The target is a nuclear transport factor 2 family protein from a Deltaproteobacteria bacterium.

Target sequence: MSDTSGALAADREFFKALTDGNGDALNRLLADDFILIDVMRGMEVAKTALVELVGSGQLKFESITPADVHERRYGPTAIVSGRTTMRMRFEQTSVTVQSRYVHIYIEDHGSWRMVSAQGTQIAEG

Starting minibinder sequence: LREELRELGISGLMWKINLYSMYYELRDEWRREHGRPPTADEMRKALKYKIKILKEEFPEEYKELREELIDEVLRRMFPQ

Structure prediction before any mutation:
Amino acid sequence: MSDTSGALAADREFFKALTDGNGDALNRLLADDFILIDVMRGMEVAKTALVELVGSGQLKFESITPADVHERRYGPTAIVSGRTTMRMRFEQTSVTVQSRYVHIYIEDHGSWRMVSAQGTQIAEG
Amino acid sequence: LREELRELGISGLMWKINLYSMYYELRDEWRREHGRPPTADEMRKALKYKIKILKEEFPEEYKELREELIDEVLRRMFPQ
């Protein structure tokens, strides 16, 4: 799995933007109509909310460790799947979450933008 | 007594994140429609109404979203 492919590189940049708290990078990586379906409640989180929460420092990703990452490509669409262990902090609450994830990217003029993200928690409490 | 909520674990953390997400989305919608951010009262009413509708339409999914957590998020976003 080479990290020189477009969607896989974008996926690494996405995780880095989260751990860096870089809202501007997220804003560039996410499509305007991006939707994340959260792993616990199945609620939709729009681009503006994710960018604001991460960029303001309210939601901190202390670490994200992806594994078993692979890409399937269908023309201008790429589907990236993998597994993560994430250490997250919101205000005074910290948790570690393990999940399987899918990120869907669309190529637009040489750039890959994430349009959808969904995770499934794999550790039972 | 700033935190009456017990340690919420991951489920409680996700509820807080979801409530802040709703807040930011409602703020953006309000700004687009009215050309300004909402006041604290406007946001409180809009958020509580949205949650009321979600609980009516999806009671099993939202049954654990307690009023205390909603009030805590509102207090943090609009300190008195």
């Amino acid at each position: 799995m080479s990290d020189t492919s477009g969607a896989l590189a974008a996926d690494r940049e996405f995780f880095k933007a989260l751990t860096d708290g870089n809202g501007d990078a997220l804003n560039r990586l996410l499509a305007d109509d991006f939707i994340l379906i959260d792993v616990m409640r199945g609620m939709e989180v729009a681009k503006t909310a994710l960018v604001e929460l991460v960029g303001s420092g309210q939601l901190k990703f202390e670490s994200i460790t992806p594994a078993d990452v692979h890409e399937r490509r269908y023309g201008p669409t790429a589907i990236v799947s993998g597994r993560t262990t994430m250490r997250m902090r919101f205000e005074q609450t910290s948790v570690t979450v393990q999940s399987r994830y899918v990120h869907i990217y669309i190529e637009d003029h040489g750039s890959w933008r994430m349009v959808s993200a969904q995770g499934t928690q794999i550790a039972e409490g | 007594l700033r935190e009456e909520l017990r340690e919420l674990g991951i489920s409680g953390l996700m509820w807080k994140i979801n409530l802040y997400s709703m807040y930011y989305e409602l703020r953006d919608e309000w700004r687009r429609e009215h050309g300004r951010p909402p006041t604290a009262d406007e946001m409180r009413k809009a958020l509580k109404y949205k949650i009321k509708i979600l609980k009516e339409e999806f009671p099993e999914e939202y049954k654990e979203l307690r009023e205390e957590l909603i009030d805590e998020v509102l207090r943090r976003m609009f300190p008195q």

All structures and binding effects described here are computed predictions, not measurements.

The first mutant carries Y24N, in helix 1 of the binder. The original tyrosine rests against A49, E52 and L53 of a target helix and hydrogen-bonds to the target's Q58. With Y24N, predicted affinity falls, and the starting design remains the running best. The mutant cannot be placed reliably on the target, so its contacts are unknown. Asparagine is probably too short to cover the helix and reach Q58 as tyrosine does.

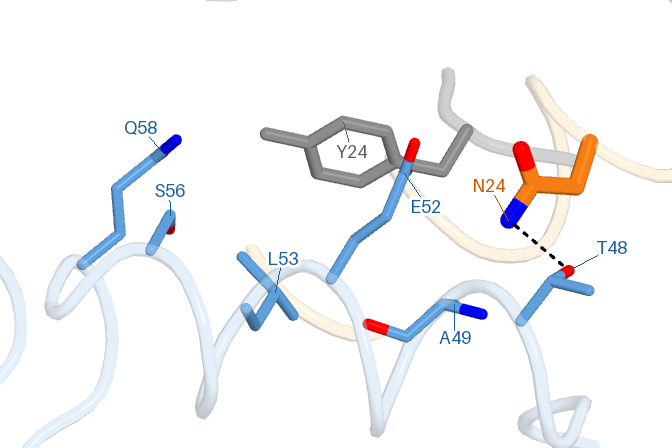
Y24N is shown near target residues A49, E52, L53 and Q58, with the old side chain in gray, the new one in orange and the target's residues in blue. Only one of the repeated predictions is pictured each time, with dashes for its possible hydrogen bonds; only those that persist from model to model count as bonds in the text.

R76Q alters binder helix 3, where the arginine only grazes the target's E91. The mutation appears to have no effect on predicted binding and is not kept. The glutamine hydrogen-bonds to E91, and the binder's W15 gains contact with the target's M43. A hydrogen bond at the edge of the interface may be worth little because water can serve the same groups.

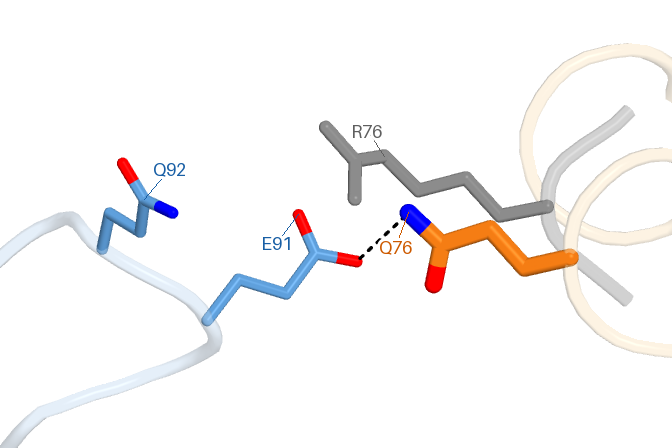
R76Q is shown with target residues E91 and Q92.

M14I replaces a helix 1 methionine that lies against the target's D38 and M40. Relative to the running best, it makes the modelled interaction neither stronger nor weaker, so the methionine stays. Isoleucine keeps M40 and touches R41 instead of D38, while the binder's E72 comes close to the like-charged E91 of the target. Either hydrophobic side chain seems adequate here.

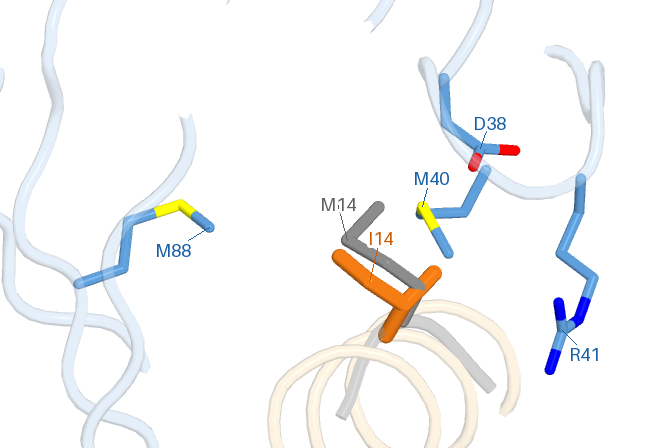
M14I is shown with target residues D38, M40 and R41.

N18E changes a helix 1 asparagine that contacts M43 on a target strand. The mutant is predicted to be affinity-enhancing and becomes the running best. The glutamate retains the M43 contact and adds a salt bridge to the target's R41. Charge pairing is a plausible source of the gain, although the binder also shifts on the target, which may contribute.

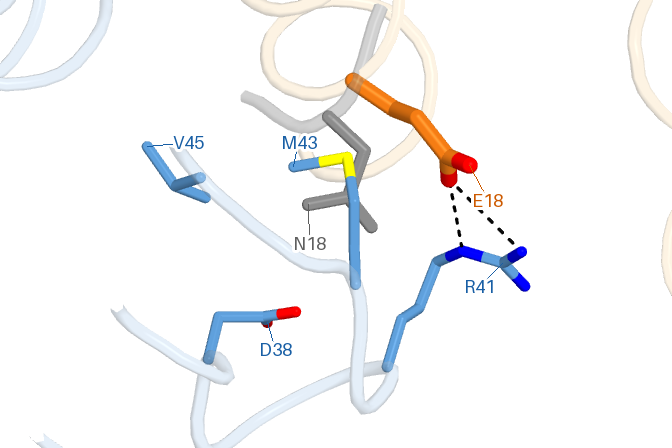
N18E is shown with target residues R41 and M43.

The next mutant introduces Y20H in helix 1, where the tyrosine sits against the target's L53, Q58 and F90. With this mutation, computed affinity drops, and the running best is unchanged. No dependable bound arrangement emerges. Histidine may suit this partly hydrophobic site poorly in this design, but without a trustworthy structure the cause is uncertain.

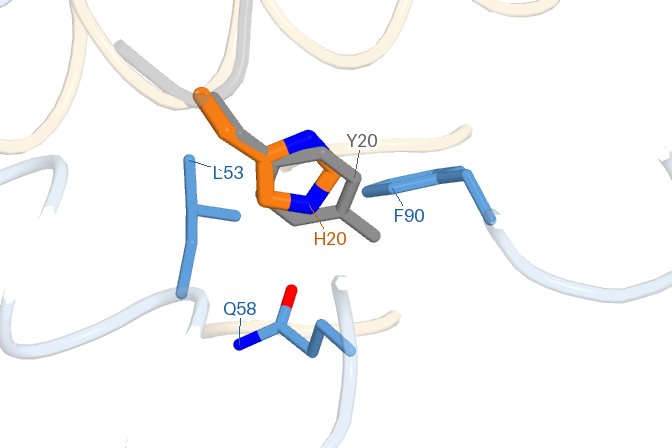
Y20H is shown with target residues L53, Q58 and F90.

G9R replaces a glycine near the start of binder helix 1 that has no consistent contact with the target. It appears to improve predicted binding and is carried forward with N18E. The arginine only brushes the target's T93, which hardly explains the gain. Arginine favors helical structure more than glycine does, so it may steady the helix that forms most of the interface.

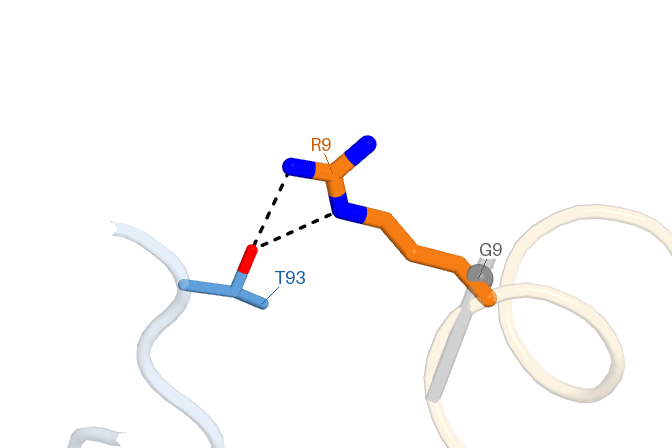
G9R is shown with target residue T93.

L13M, E72Y and R76K are introduced together. The binder's L13, in helix 1, contacts the target's F90 and T93, whereas E72 and R76, in helix 3, make no lasting target contact in the running best. The combination makes the predicted interaction much stronger, and all three mutations are kept. M13 touches the same residues as the leucine, Y72 hydrogen-bonds to the target's E91, and K76 makes marginal contact with E91. The binder's Y20 also picks up contact with the target's L53, which it touched in the starting design. Methionine may fit F90 more closely, and E72Y replaces a negative charge near E91 with a hydrogen-bond donor, but no single mutation can be credited.

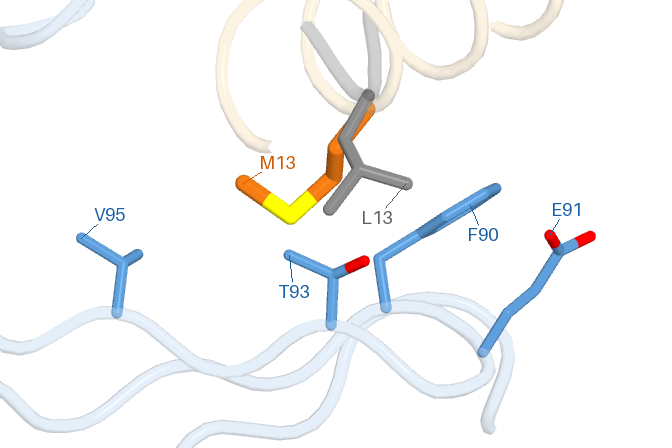
L13M is shown with target residues F90, E91 and T93.

M13W replaces the newly installed methionine, which lies against the target's F90 and T93. The mutant is predicted to be strongly affinity-lowering and is set aside. Tryptophan keeps those contacts and reaches the target's V95, and the binder's S21 now meets the target's M43. The added contacts do not account for the loss, though the bulky, rigid ring may keep the helix from seating well.

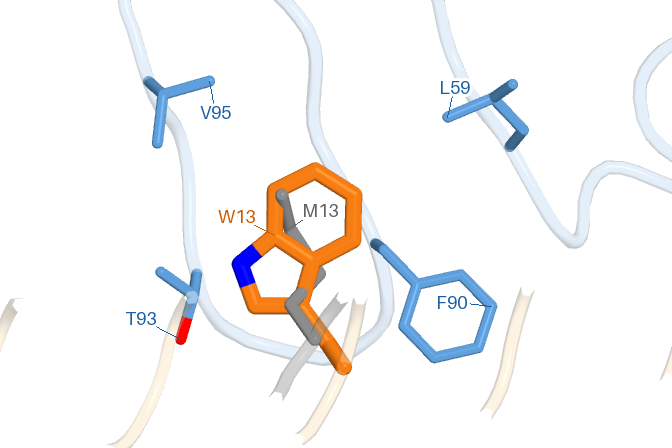
M13W is shown with target residues F90, T93 and V95.

One helical turn along, I17M changes a binder isoleucine that also contacts the target's F90. With I17M, predicted affinity falls, so the isoleucine stays. Methionine still touches F90 and extends to the target's L59. The extra reach evidently does not compensate, perhaps because the compact, branched isoleucine fills this spot with less loss of side-chain freedom.

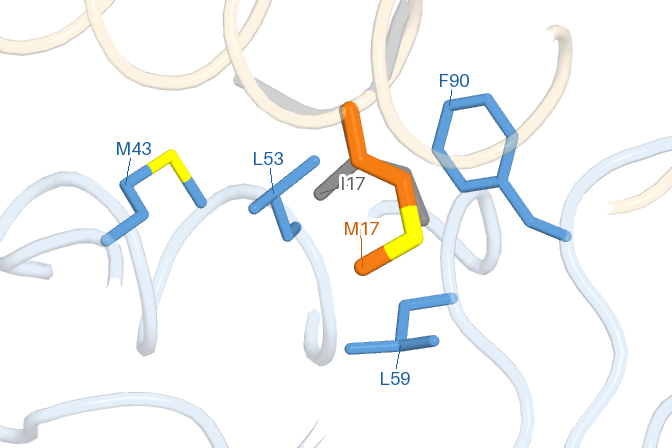
I17M is shown with target residues L59 and F90.

The next mutant combines M13Q, W15M and E25D, all in binder helix 1. M13 rests on the target's F90 and T93, W15 lies against R41, and E25 contacts the target's A46 and hydrogen-bonds to its backbone. The set appears to impair predicted binding severely and is not kept. Q13 retains the methionine's contacts and adds hydrogen bonds to the F90 backbone and E91. M15 still touches R41, but D25 loses the backbone hydrogen bond and only skims A46 and A49. Elsewhere, the binder's S21 meets the target's M43, and the binder's E61 forms a backbone hydrogen bond with R41. A polar group beside F90, the loss of an aromatic ring against R41 and a shorter acid at position 25 could each contribute, and their effects cannot be separated.

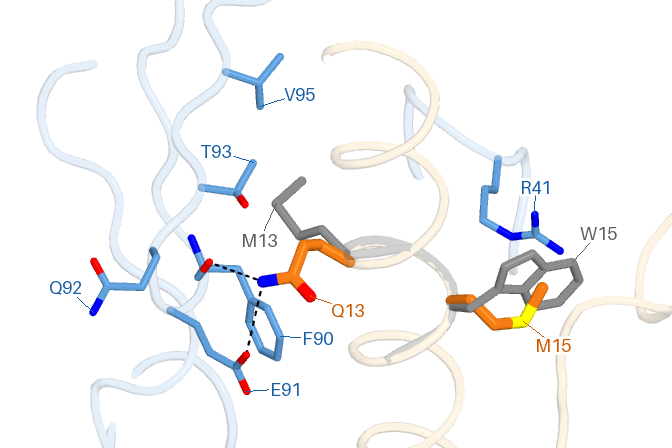
M13Q and W15M are shown with target residues R41, F90, E91 and T93.

Y20N returns to the binder tyrosine that contacts the target's L53, Q58 and F90. Relative to the running best, the modelled interaction is neither stronger nor weaker, and the tyrosine is retained. Asparagine gives up the ring's packing but hydrogen-bonds to Q58. The binder's M13 gains contact with the target's M88, R89 and V95, while Y72 loses its hydrogen bond to E91. These changes may offset one another. A ring is thus not essential at position 20 in this design, and the earlier loss with histidine, in a different sequence background, cannot be put down to size alone.

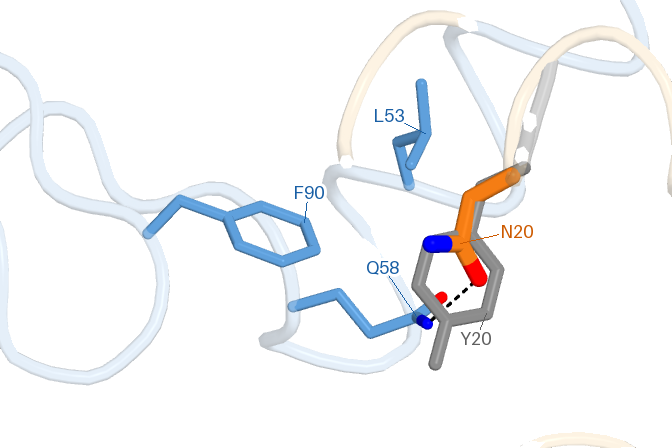
Y20N is shown with target residues L53, Q58 and F90.

K16P replaces a helix 1 lysine that lies along the target's F90 and forms a salt bridge with E91. The mutant is computed to be sharply affinity-lowering and is discarded. Proline still touches F90, but the salt bridge is gone. Proline also lacks the backbone NH that a helix needs for hydrogen bonding, so both lost charge pairing and helix distortion are likely causes.

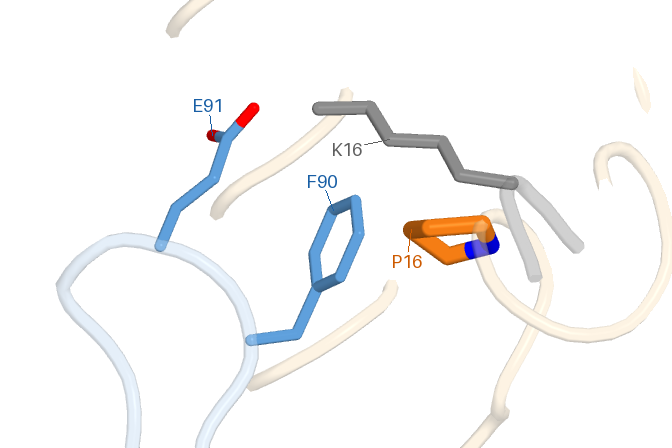
K16P is shown with target residues F90 and E91.

I17Q revisits the binder isoleucine next to the target's F90. With this mutation, predicted affinity falls steeply, and the running best stands. The mutant has no reliable placement on the target. A polar amide probably pays a high price for shedding water against a phenylalanine ring.

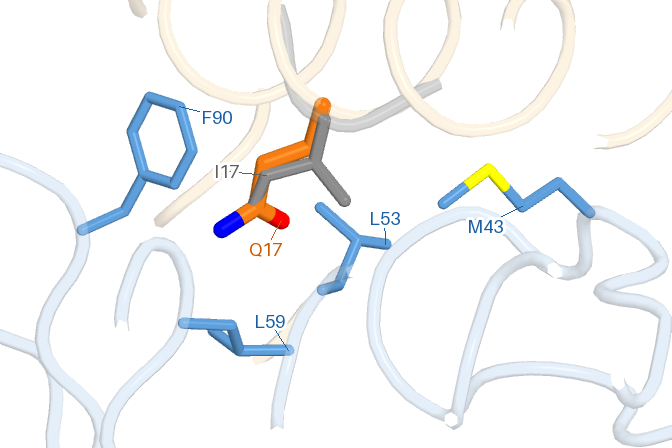
I17Q, laid onto the earlier design's pose, is shown with target residues L53, L59 and F90.

I17K puts lysine in place of the same isoleucine against the target's F90. It appears to impair predicted binding greatly and is not carried forward. Again, the position of the binder on the target is uncertain. Taken together, the mutants at position 17 suggest a hydrophobic site, where methionine costs something and polar or charged side chains cost much more.

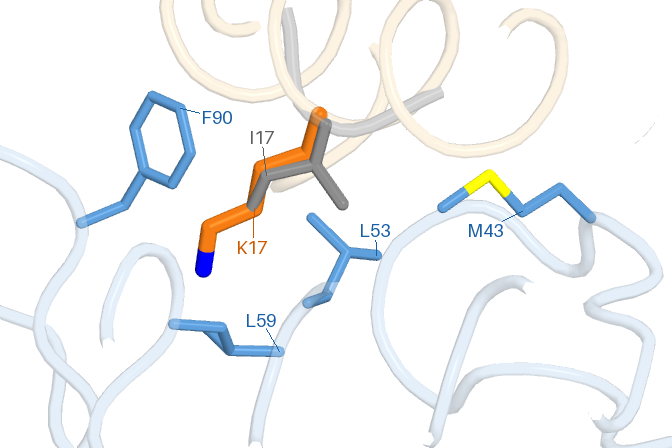
I17K, laid onto the earlier design's pose, is shown with target residues L53, L59 and F90.

M13I changes the binder methionine that contacts the target's F90 and T93. Relative to the running best, it makes the predicted interaction far weaker, so the methionine stays. Isoleucine touches the same residues, and the contacts therefore offer no explanation. Given the tryptophan result, hydrophobicity alone seems insufficient here. A flexible chain may fit where a large ring or a branch next to the backbone does not.

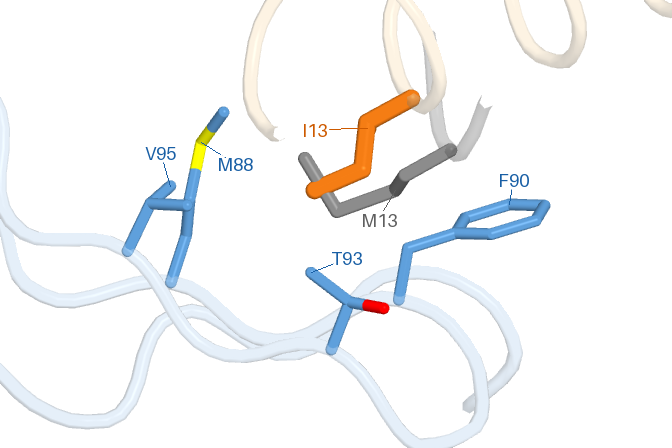
M13I is shown with target residues F90 and T93.

Y24H replaces the binder tyrosine that covers the target's A49, E52 and L53 and hydrogen-bonds to Q58. The mutant is predicted to be affinity-lowering and is not kept. Histidine preserves all these contacts, and the binder's E25 gains one with the target's A49. However, the binder's Y20 loses contact with L53, and its R27 loses a salt bridge to E52. The smaller ring may seat this part of helix 1 differently, at its neighbors' expense.

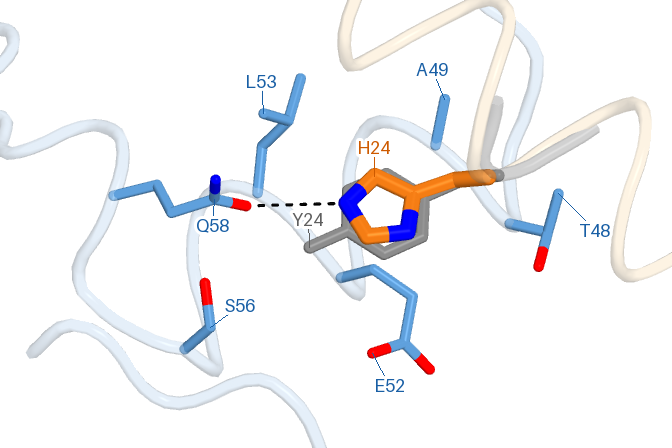
Y24H is shown with target residues A49, E52, L53 and Q58.

E18V, Y24E and D28E are combined in binder helix 1. E18 pairs with the target's R41 and touches M43, Y24 contacts the target's A49, E52, L53 and Q58, and D28 rests against the target's T48. With these mutations, computed affinity falls sharply, and the running best is unchanged. No credible bound structure results. Valine cannot form the R41 salt bridge, and glutamate at position 24 would replace the ring with a negative charge near the target's E52. Both are plausible liabilities, but the individual effects, including that of D28E, are unresolved.

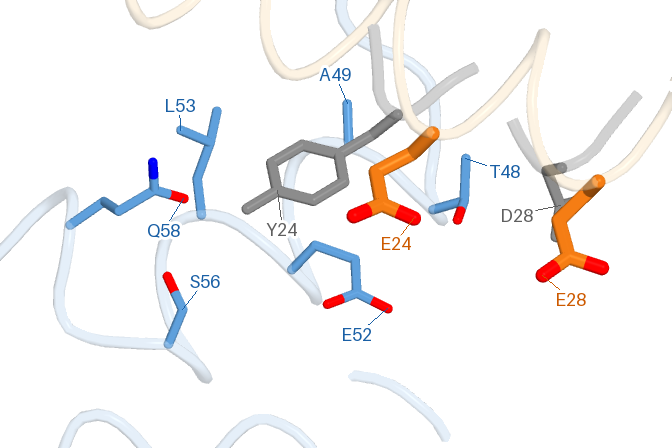
Y24E and D28E, laid onto the earlier design's pose, are shown with target residues T48, A49, E52 and L53.

The overall best design carries G9R, L13M, N18E, E72Y and R76K. It is predicted to bind far better than the starting design, and its interface is modelled with confidence.

Final sequence: LREELRELRISGMMWKIELYSMYYELRDEWRREHGRPPTADEMRKALKYKIKILKEEFPEEYKELREELIDYVLRKMFPQ

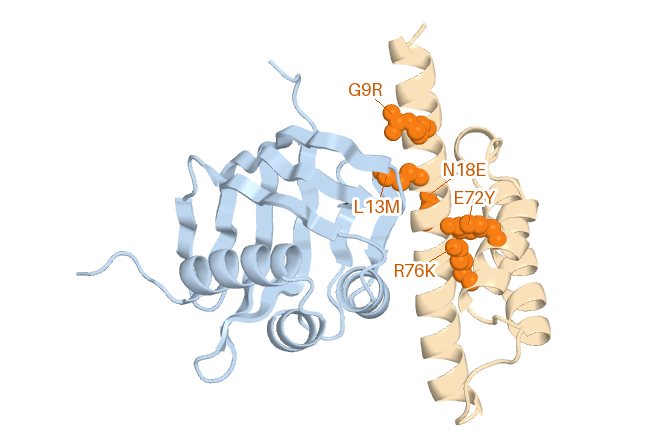
The final complex is shown with the target in pale blue, the binder in pale orange and the side chains that differ from the start as orange spheres.

The predictions favor a binder whose first helix presents well-fitted hydrophobic side chains to the target's F90: a flexible methionine at position 13 and an isoleucine at 17. They also favor tyrosine at binder position 24, covering the target's A49, E52 and L53 and hydrogen-bonding to Q58. Binder positions 14 and 20 are more forgiving, with methionine or isoleucine accepted at 14 and tyrosine or asparagine at 20.

Around this core, the preferred design matches the target's charges. The binder's E18 and loop residue E61 pair with R41, its K16 with E91, and its R27 with E52. The binder's W15 against R41, E25 at the A46 backbone and Y72 at E91 add further contacts, though none is tested alone. Arginine is preferred to glycine at binder position 9, possibly for helix stability.

The predictions argue against proline at binder position 16, polar or charged residues at 17, tryptophan or isoleucine at 13, histidine at 20 and smaller side chains at 24. Extra contacts alone do not ensure better predicted binding, and side-chain shape and polarity around the target's F90 appear to matter more.